User: The target is a DUF721 domain-containing protein from Persicobacter.

Target sequence: MRYKKPYEPGLRRKKDTSSVNESFAEYLKEFRLKDKYQATQVVSSWPELMGQAINSRTDKIFLNEGILYVKLNSSAMRQELAIAKQRVLEILWERFPKEIVYDVRFM

Starting nanobody, numbered sequentially: QVQLVESGGGLVQAGGSLRLSCAASGITDSIAYYGWYRQAPGKERELVAGIFLETGLTYYADSVKGRFTISRDNAKNTVYLQMNSLKPEDTAVYYCAALTDDSPDKRYWGQGTQVTVSS

The two are predicted to dock like this:
Amino acid sequence: MRYKKPYEPGLRRKKDTSSVNESFAEYLKEFRLKDKYQATQVVSSWPELMGQAINSRTDKIFLNEGILYVKLNSSAMRQELAIAKQRVLEILWERFPKEIVYDVRFM
Amino acid sequence: QVQLVESGGGLVQAGGSLRLSCAASGITDSIAYYGWYRQAPGKERELVAGIFLETGLTYYADSVKGRFTISRDNAKNTVYLQMNSLKPEDTAVYYCAALTDDSPDKRYWGQGTQVTVSS
């Protein structure tokens, strides 16, 4: 008994299903690329939005699941920015939807 | 290094106004941020208002929001705190602080100026 023989007509059906799955996968891939592009734009906009003084103190910055993480090499600057967190979010929201970046955390 | 000198403090009746000034000298091109702090007797020093110079981003403590305004003179190395509708609870020594690019973990402090608000 050949495993694939009972599904030889299913090959056509599986091929049709695979074509639908391929179109859906291509749609998801495009959506994921667009989402990654927007996340990259948030990160790359940090220097122009916050200025050189803050950017030069930024060791690491990345966006993960809507939260912008900013590691600073100055504990004093981190403290001041953390206090001003809402103002930083307001600046970000002038350029980006809240769905893309809804929070910022200084560490 | 940076030196900060506050001025403009004094005695004022409740409801009145004062304008504090903080003049910076030394290597002032490196200043990135000014903060106004205050410390009342028996209390910890607290941030009242702050300004990031390159972007103009400002912060105000909830207790002073709408009454106090921080600003700077672009041509002078001077930051101001306009204090309106003053309350006895605003009585404190007010300090100017600065953060610089060349000493990122150090705040430079002025000597402070007394603000006293009488009932």

Expert: All structures and binding changes here are computed predictions, not laboratory measurements.

User: Tell me what p.Asp101Asn does to affinity for the target.

Expert: It leaves predicted affinity about the same. Asp101, in CDR3, only grazes the target's Ala53 and Arg57, while Asn101 hydrogen-bonds to Arg57 through its own backbone. The charge seems dispensable, but the starting design remains the parent.

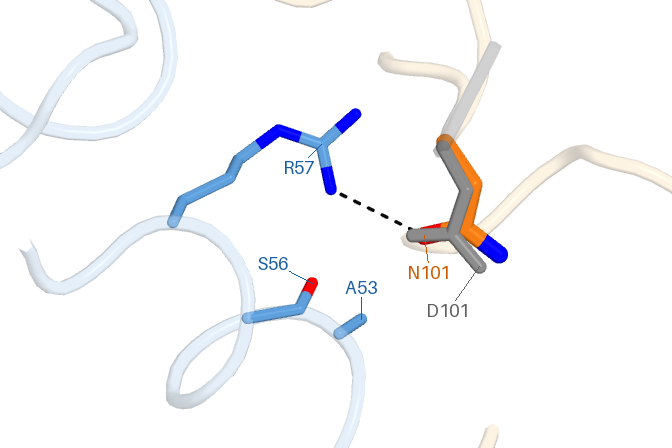
p.Asp101Asn near target Ala53, Ser56 and Arg57, with the old side chain gray, the new one orange and target residues blue. Each close-up shows one of several predicted models, with close polar atoms joined by dashes; the text goes by what most predictions agree on, which may be fewer bonds.

User: Could you help me understand how p.Glu54Tyr affects recognition of the target?

Expert: Predicted recognition suffers badly. Glu54, in CDR2, lies against the target's Gly51 and Gln52 and hydrogen-bonds to the backbone of Gln52 and Ala53. The variant cannot be placed reliably, but tyrosine probably cannot reproduce the carboxylate's bonds.

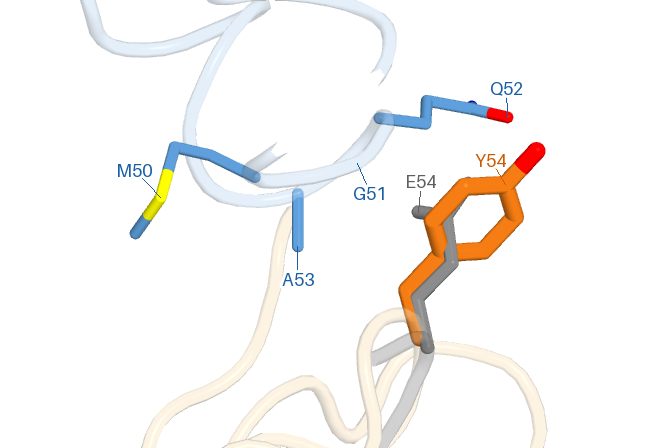
p.Glu54Tyr beside target Met50, Gly51, Gln52 and Ala53.

User: What consequence does p.Tyr59Val have for binding?

Expert: Essentially none is predicted. Tyr59, in CDR2, rests on the target's Ile83 and Ala84. Valine keeps only Ala84, and the binder loosens elsewhere at target Ile91 and Arg57. This parent apparently tolerates those losses, and it stays.

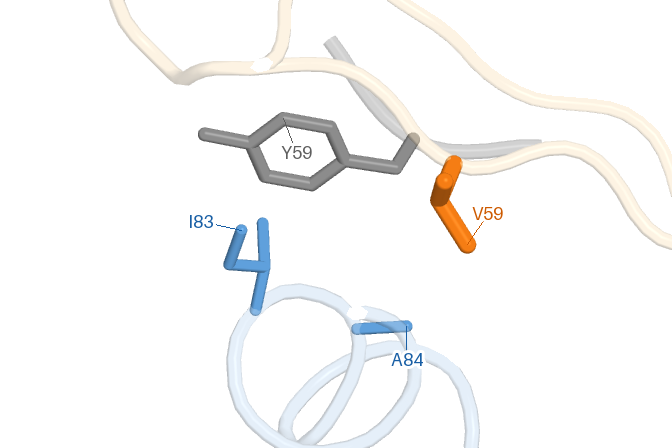
p.Tyr59Val beside target Ile83 and Ala84.

User: What does p.Arg107Asp do to affinity?

Expert: It sharply lowers predicted affinity. Arg107, in CDR3, touches the target's Ala76, hydrogen-bonds to Gln79 and forms a salt bridge with Glu80. The variant's placement is uncertain, but a short acid would likely lose those contacts and repel Glu80.

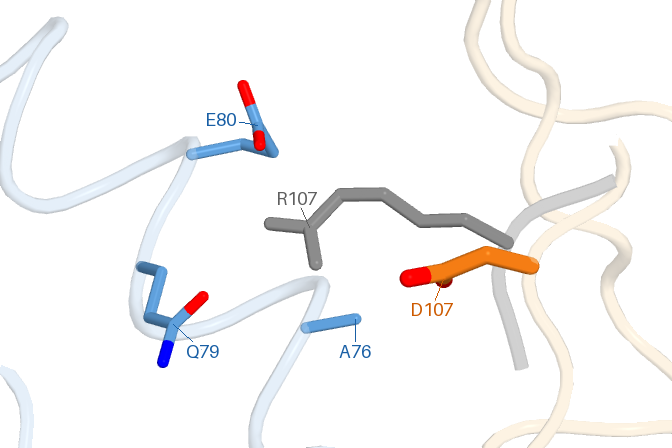
p.Arg107Asp, laid onto the parent's pose, with target Ala76, Gln79 and Glu80.

User: How does p.Asp105Gly affect recognition?

Expert: Recognition is predicted to suffer. Asp105, in CDR3, hydrogen-bonds to both the backbone and the side chain of the target's Ser75. No dependable binding arrangement emerges for the variant, though glycine has no side chain to make such bonds.

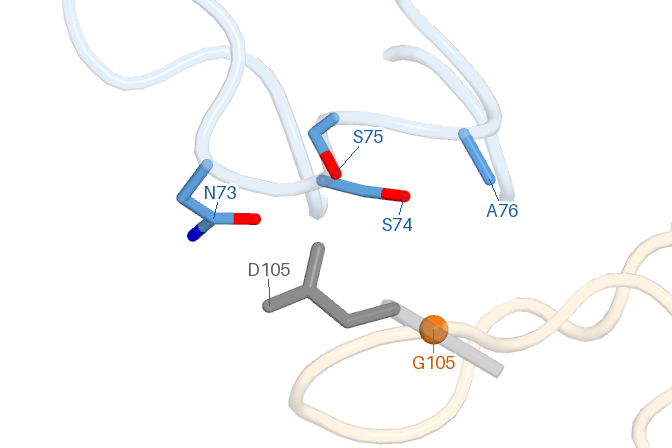
p.Asp105Gly near target Asn73, Ser74, Ser75 and Ala76.

User: What follows for binding from p.Tyr59Asn?

Expert: Predicted binding is about unchanged. Like valine, asparagine keeps the target's Ala84 and gives up Ile83, suggesting that the ring contributes little in this parent. The edit is not kept.

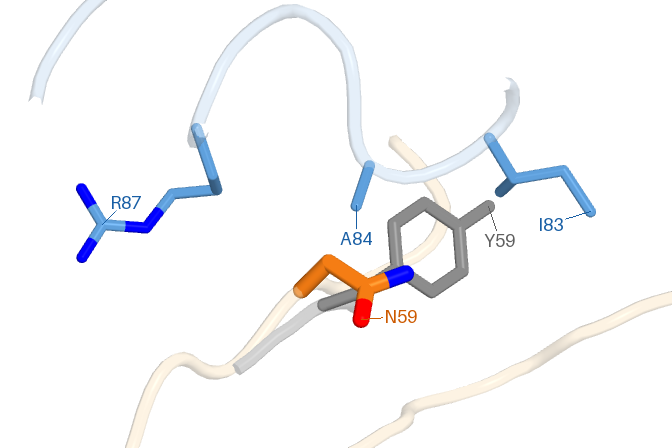
p.Tyr59Asn near target Ile83, Ala84 and Arg87.

User: Tell me what p.Tyr34Met does to affinity.

Expert: It raises predicted affinity, and this variant becomes the parent. Neither residue at this CDR1 position touches the target consistently, but the binder's Tyr59 gains a hydrogen bond to target Glu80. Methionine may act indirectly, by changing how the nanobody's own side chains settle.

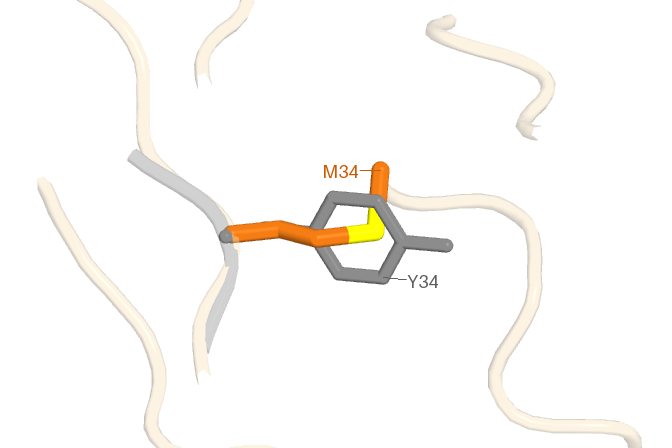
p.Tyr34Met, with no target residue close enough to draw.

User: How does p.Asp105Gly affect recognition in this parent?

Expert: Predicted recognition suffers severely. The hydrogen bonds to the target's Ser75 vanish, and glycine merely brushes Ser74 and Ala76. Elsewhere, binder Leu57 reaches target Met50, while binder Phe52 leaves target Glu80. Both glycine variants point to Asp105 as an anchor.

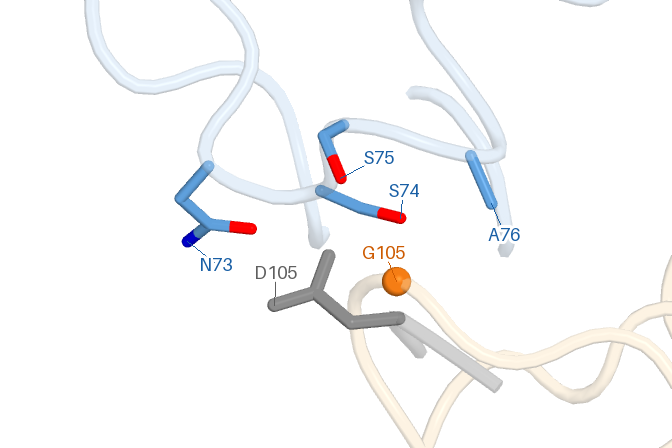
p.Asp105Gly in the Met34 parent, near target Asn73, Ser74, Ser75 and Ala76.

User: What consequence does p.Ala32Val have for binding?

Expert: Binding is predicted to become stronger, so Val32 joins Met34 in the parent. Ala32, in CDR1, hardly reaches the target's Ala53, Arg57 and Met77, whereas valine sits against Ala53, plausibly filling a small gap. Binder Arg107 also gains a hydrogen bond to target Ala76's backbone, with smaller rearrangements of nonpolar contacts in CDR2.

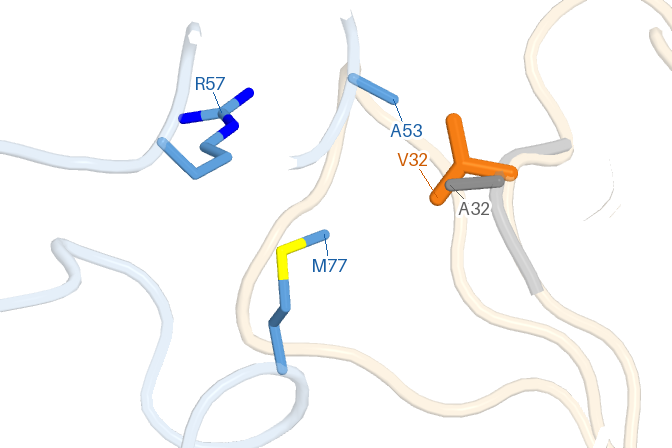
p.Ala32Val facing target Ala53, Arg57 and Met77.

User: What does p.Thr55Ile do to affinity?

Expert: It raises predicted affinity, and the edit is carried forward. Both residues at this CDR2 position contact the target's Met50, but isoleucine is probably a better match for that greasy side chain. Binder Leu57 lets go of Met50, while Phe52 regains target Glu80 and Thr58's backbone hydrogen-bonds to target Arg87.

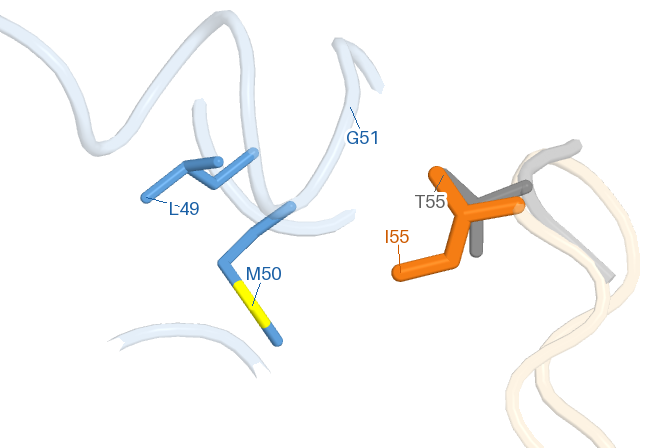
p.Thr55Ile beside target Leu49, Met50 and Gly51.

User: Help me understand the effect of p.Leu99Ala on recognition.

Expert: Predicted recognition suffers. Leu99, in CDR3, covers the target's Ala76 and Met77, which alanine no longer holds. Binder Tyr33 also loses its hydrogen bond to target Glu80, and Arg107 its close fit against target Ala76, so leucine may brace its neighbours too.

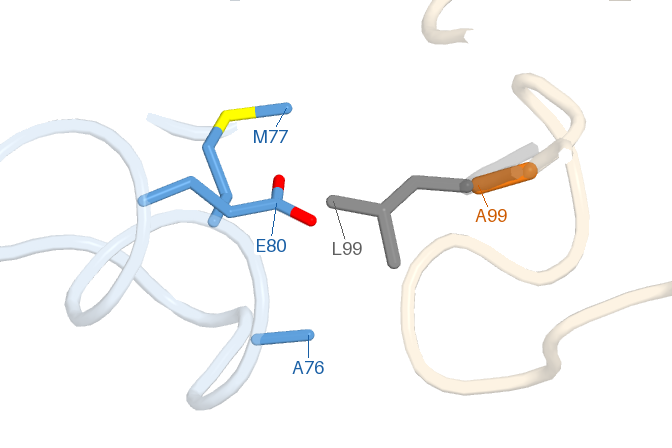
p.Leu99Ala near target Ala76, Met77 and Glu80.

User: What consequence does p.Asp102Glu have for binding?

Expert: Virtually none is predicted, and the parent stays. Either acid at this CDR3 position only skims the target's Arg57. The extra length produces no salt bridge despite the opposite charges.

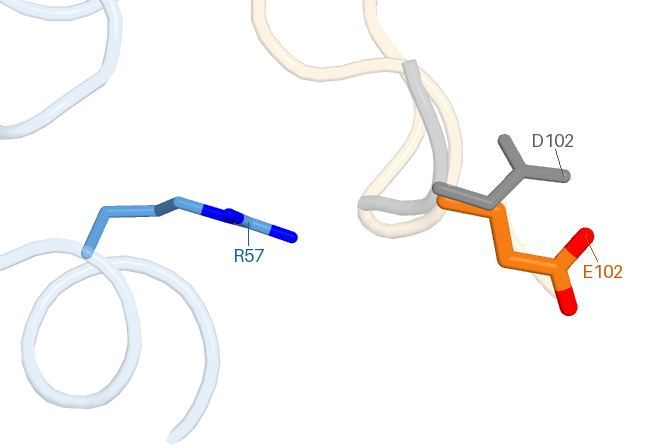
p.Asp102Glu near target Arg57.

User: What does p.Tyr59Val do to affinity in the current parent?

Expert: It lowers predicted affinity. Tyr59 now leans on the target's Glu80 and hydrogen-bonds to it, while valine retains only Ile83 and Ala84. Binder Leu57 also loses target Ile91, and Thr58 its bond to target Arg87. The Glu80 bond, absent from the starting design, may explain why a once neutral edit now has a cost.

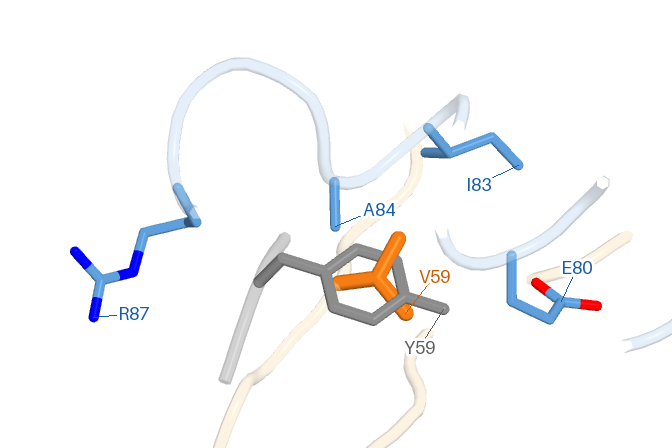
p.Tyr59Val in the current parent, near target Glu80, Ile83, Ala84 and Arg87.

User: How does p.Arg107Tyr affect recognition?

Expert: Predicted recognition looks essentially the same, so Arg107 stays. Tyrosine gives up the hydrogen bonds to the target's Gln79 and Ala76 backbone, but still touches Ala76 and replaces the Glu80 salt bridge with a hydrogen bond. Binder Asp105 picks up the Ala76 backbone. Together with the aspartate variant, this suggests that reach and hydrogen-bond donation matter more than positive charge.

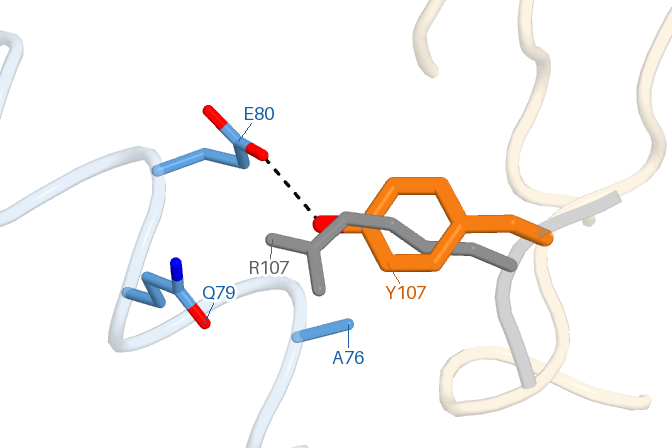
p.Arg107Tyr beside target Ala76, Gln79 and Glu80.

User: What consequence does p.Phe52Tyr have for binding?

Expert: Predicted binding becomes much weaker. Phe52, in CDR2, nestles among the target's Ile54, Glu80 and Leu81. Tyrosine keeps Ile54 and Leu81 and hydrogen-bonds to the backbone of Glu80 and Leu81, but binder Tyr59 loses its bond to Glu80. The hydroxyl may be costly to bury in this largely nonpolar site, even with bonding partners.

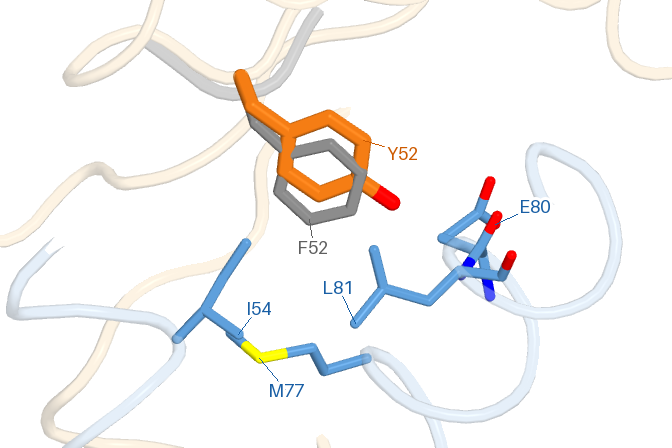
p.Phe52Tyr among target Ile54, Met77, Glu80 and Leu81.

User: Tell me what p.Glu54Gly does to affinity.

Expert: It greatly lowers predicted affinity. Glycine loses the hold on the target's Gly51, Gln52 and Ala53, and binder Leu57 slips off target Arg87. A new salt bridge from binder Asp101 to target Arg57 does not compensate. Since both large and small replacements fare poorly, glutamate's backbone hydrogen bonds are probably what count.

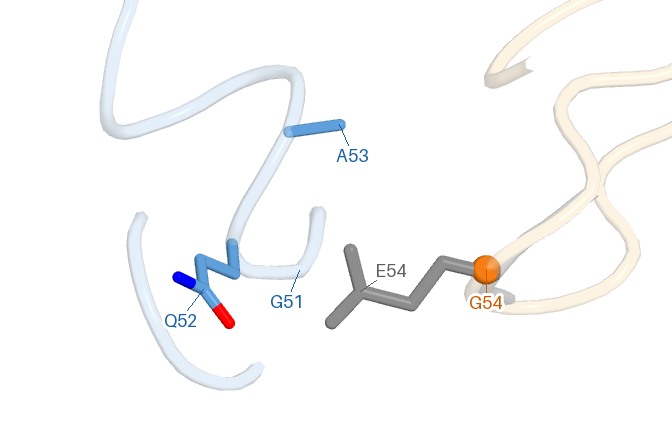
p.Glu54Gly beside target Gly51, Gln52 and Ala53.

User: Which design is best overall, and what does this target want from a binder?

Expert: The best carries p.Ala32Val/p.Tyr34Met/p.Thr55Ile. It is predicted to bind far better than the start, with a confidently modelled interface.

Final sequence: QVQLVESGGGLVQAGGSLRLSCAASGITDSIVYMGWYRQAPGKERELVAGIFLEIGLTYYADSVKGRFTISRDNAKNTVYLQMNSLKPEDTAVYYCAALTDDSPDKRYWGQGTQVTVSS

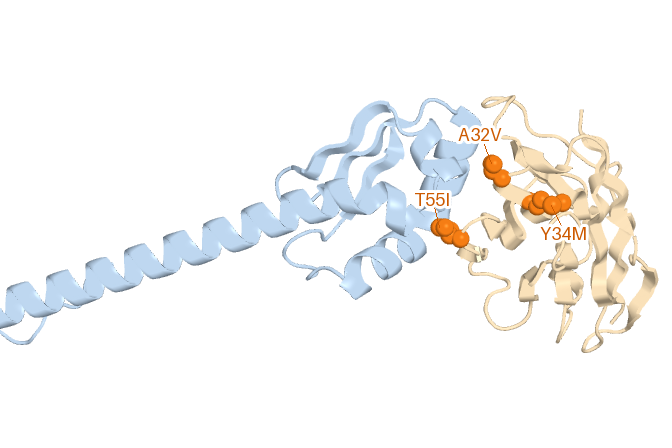
The final complex, with the target pale blue, the binder pale orange and side chains that differ from the start as orange spheres.

The predictions favor acidic anchors on the binder: Glu54 for the backbone of target Gln52 and Ala53, and Asp105 for target Ser75. They favor nonpolar side chains across the helical surface, with Phe52 against target Ile54 and Leu81, Leu99 over Ala76 and Met77, Val32 at Ala53 and Ile55 at Met50. The binder's Met34 appears to help indirectly.

Target Glu80 is best surrounded by hydrogen-bond donors: the binder's Tyr33, Tyr37, Tyr59 and either arginine or tyrosine at 107. Binder positions 101 and 102 tolerate the conservative edits tried. The predictions argue against an acid at 107, a hydroxyl on the ring at 52, replacing either acidic anchor, shrinking Leu99, or removing Tyr59 once it engages target Glu80.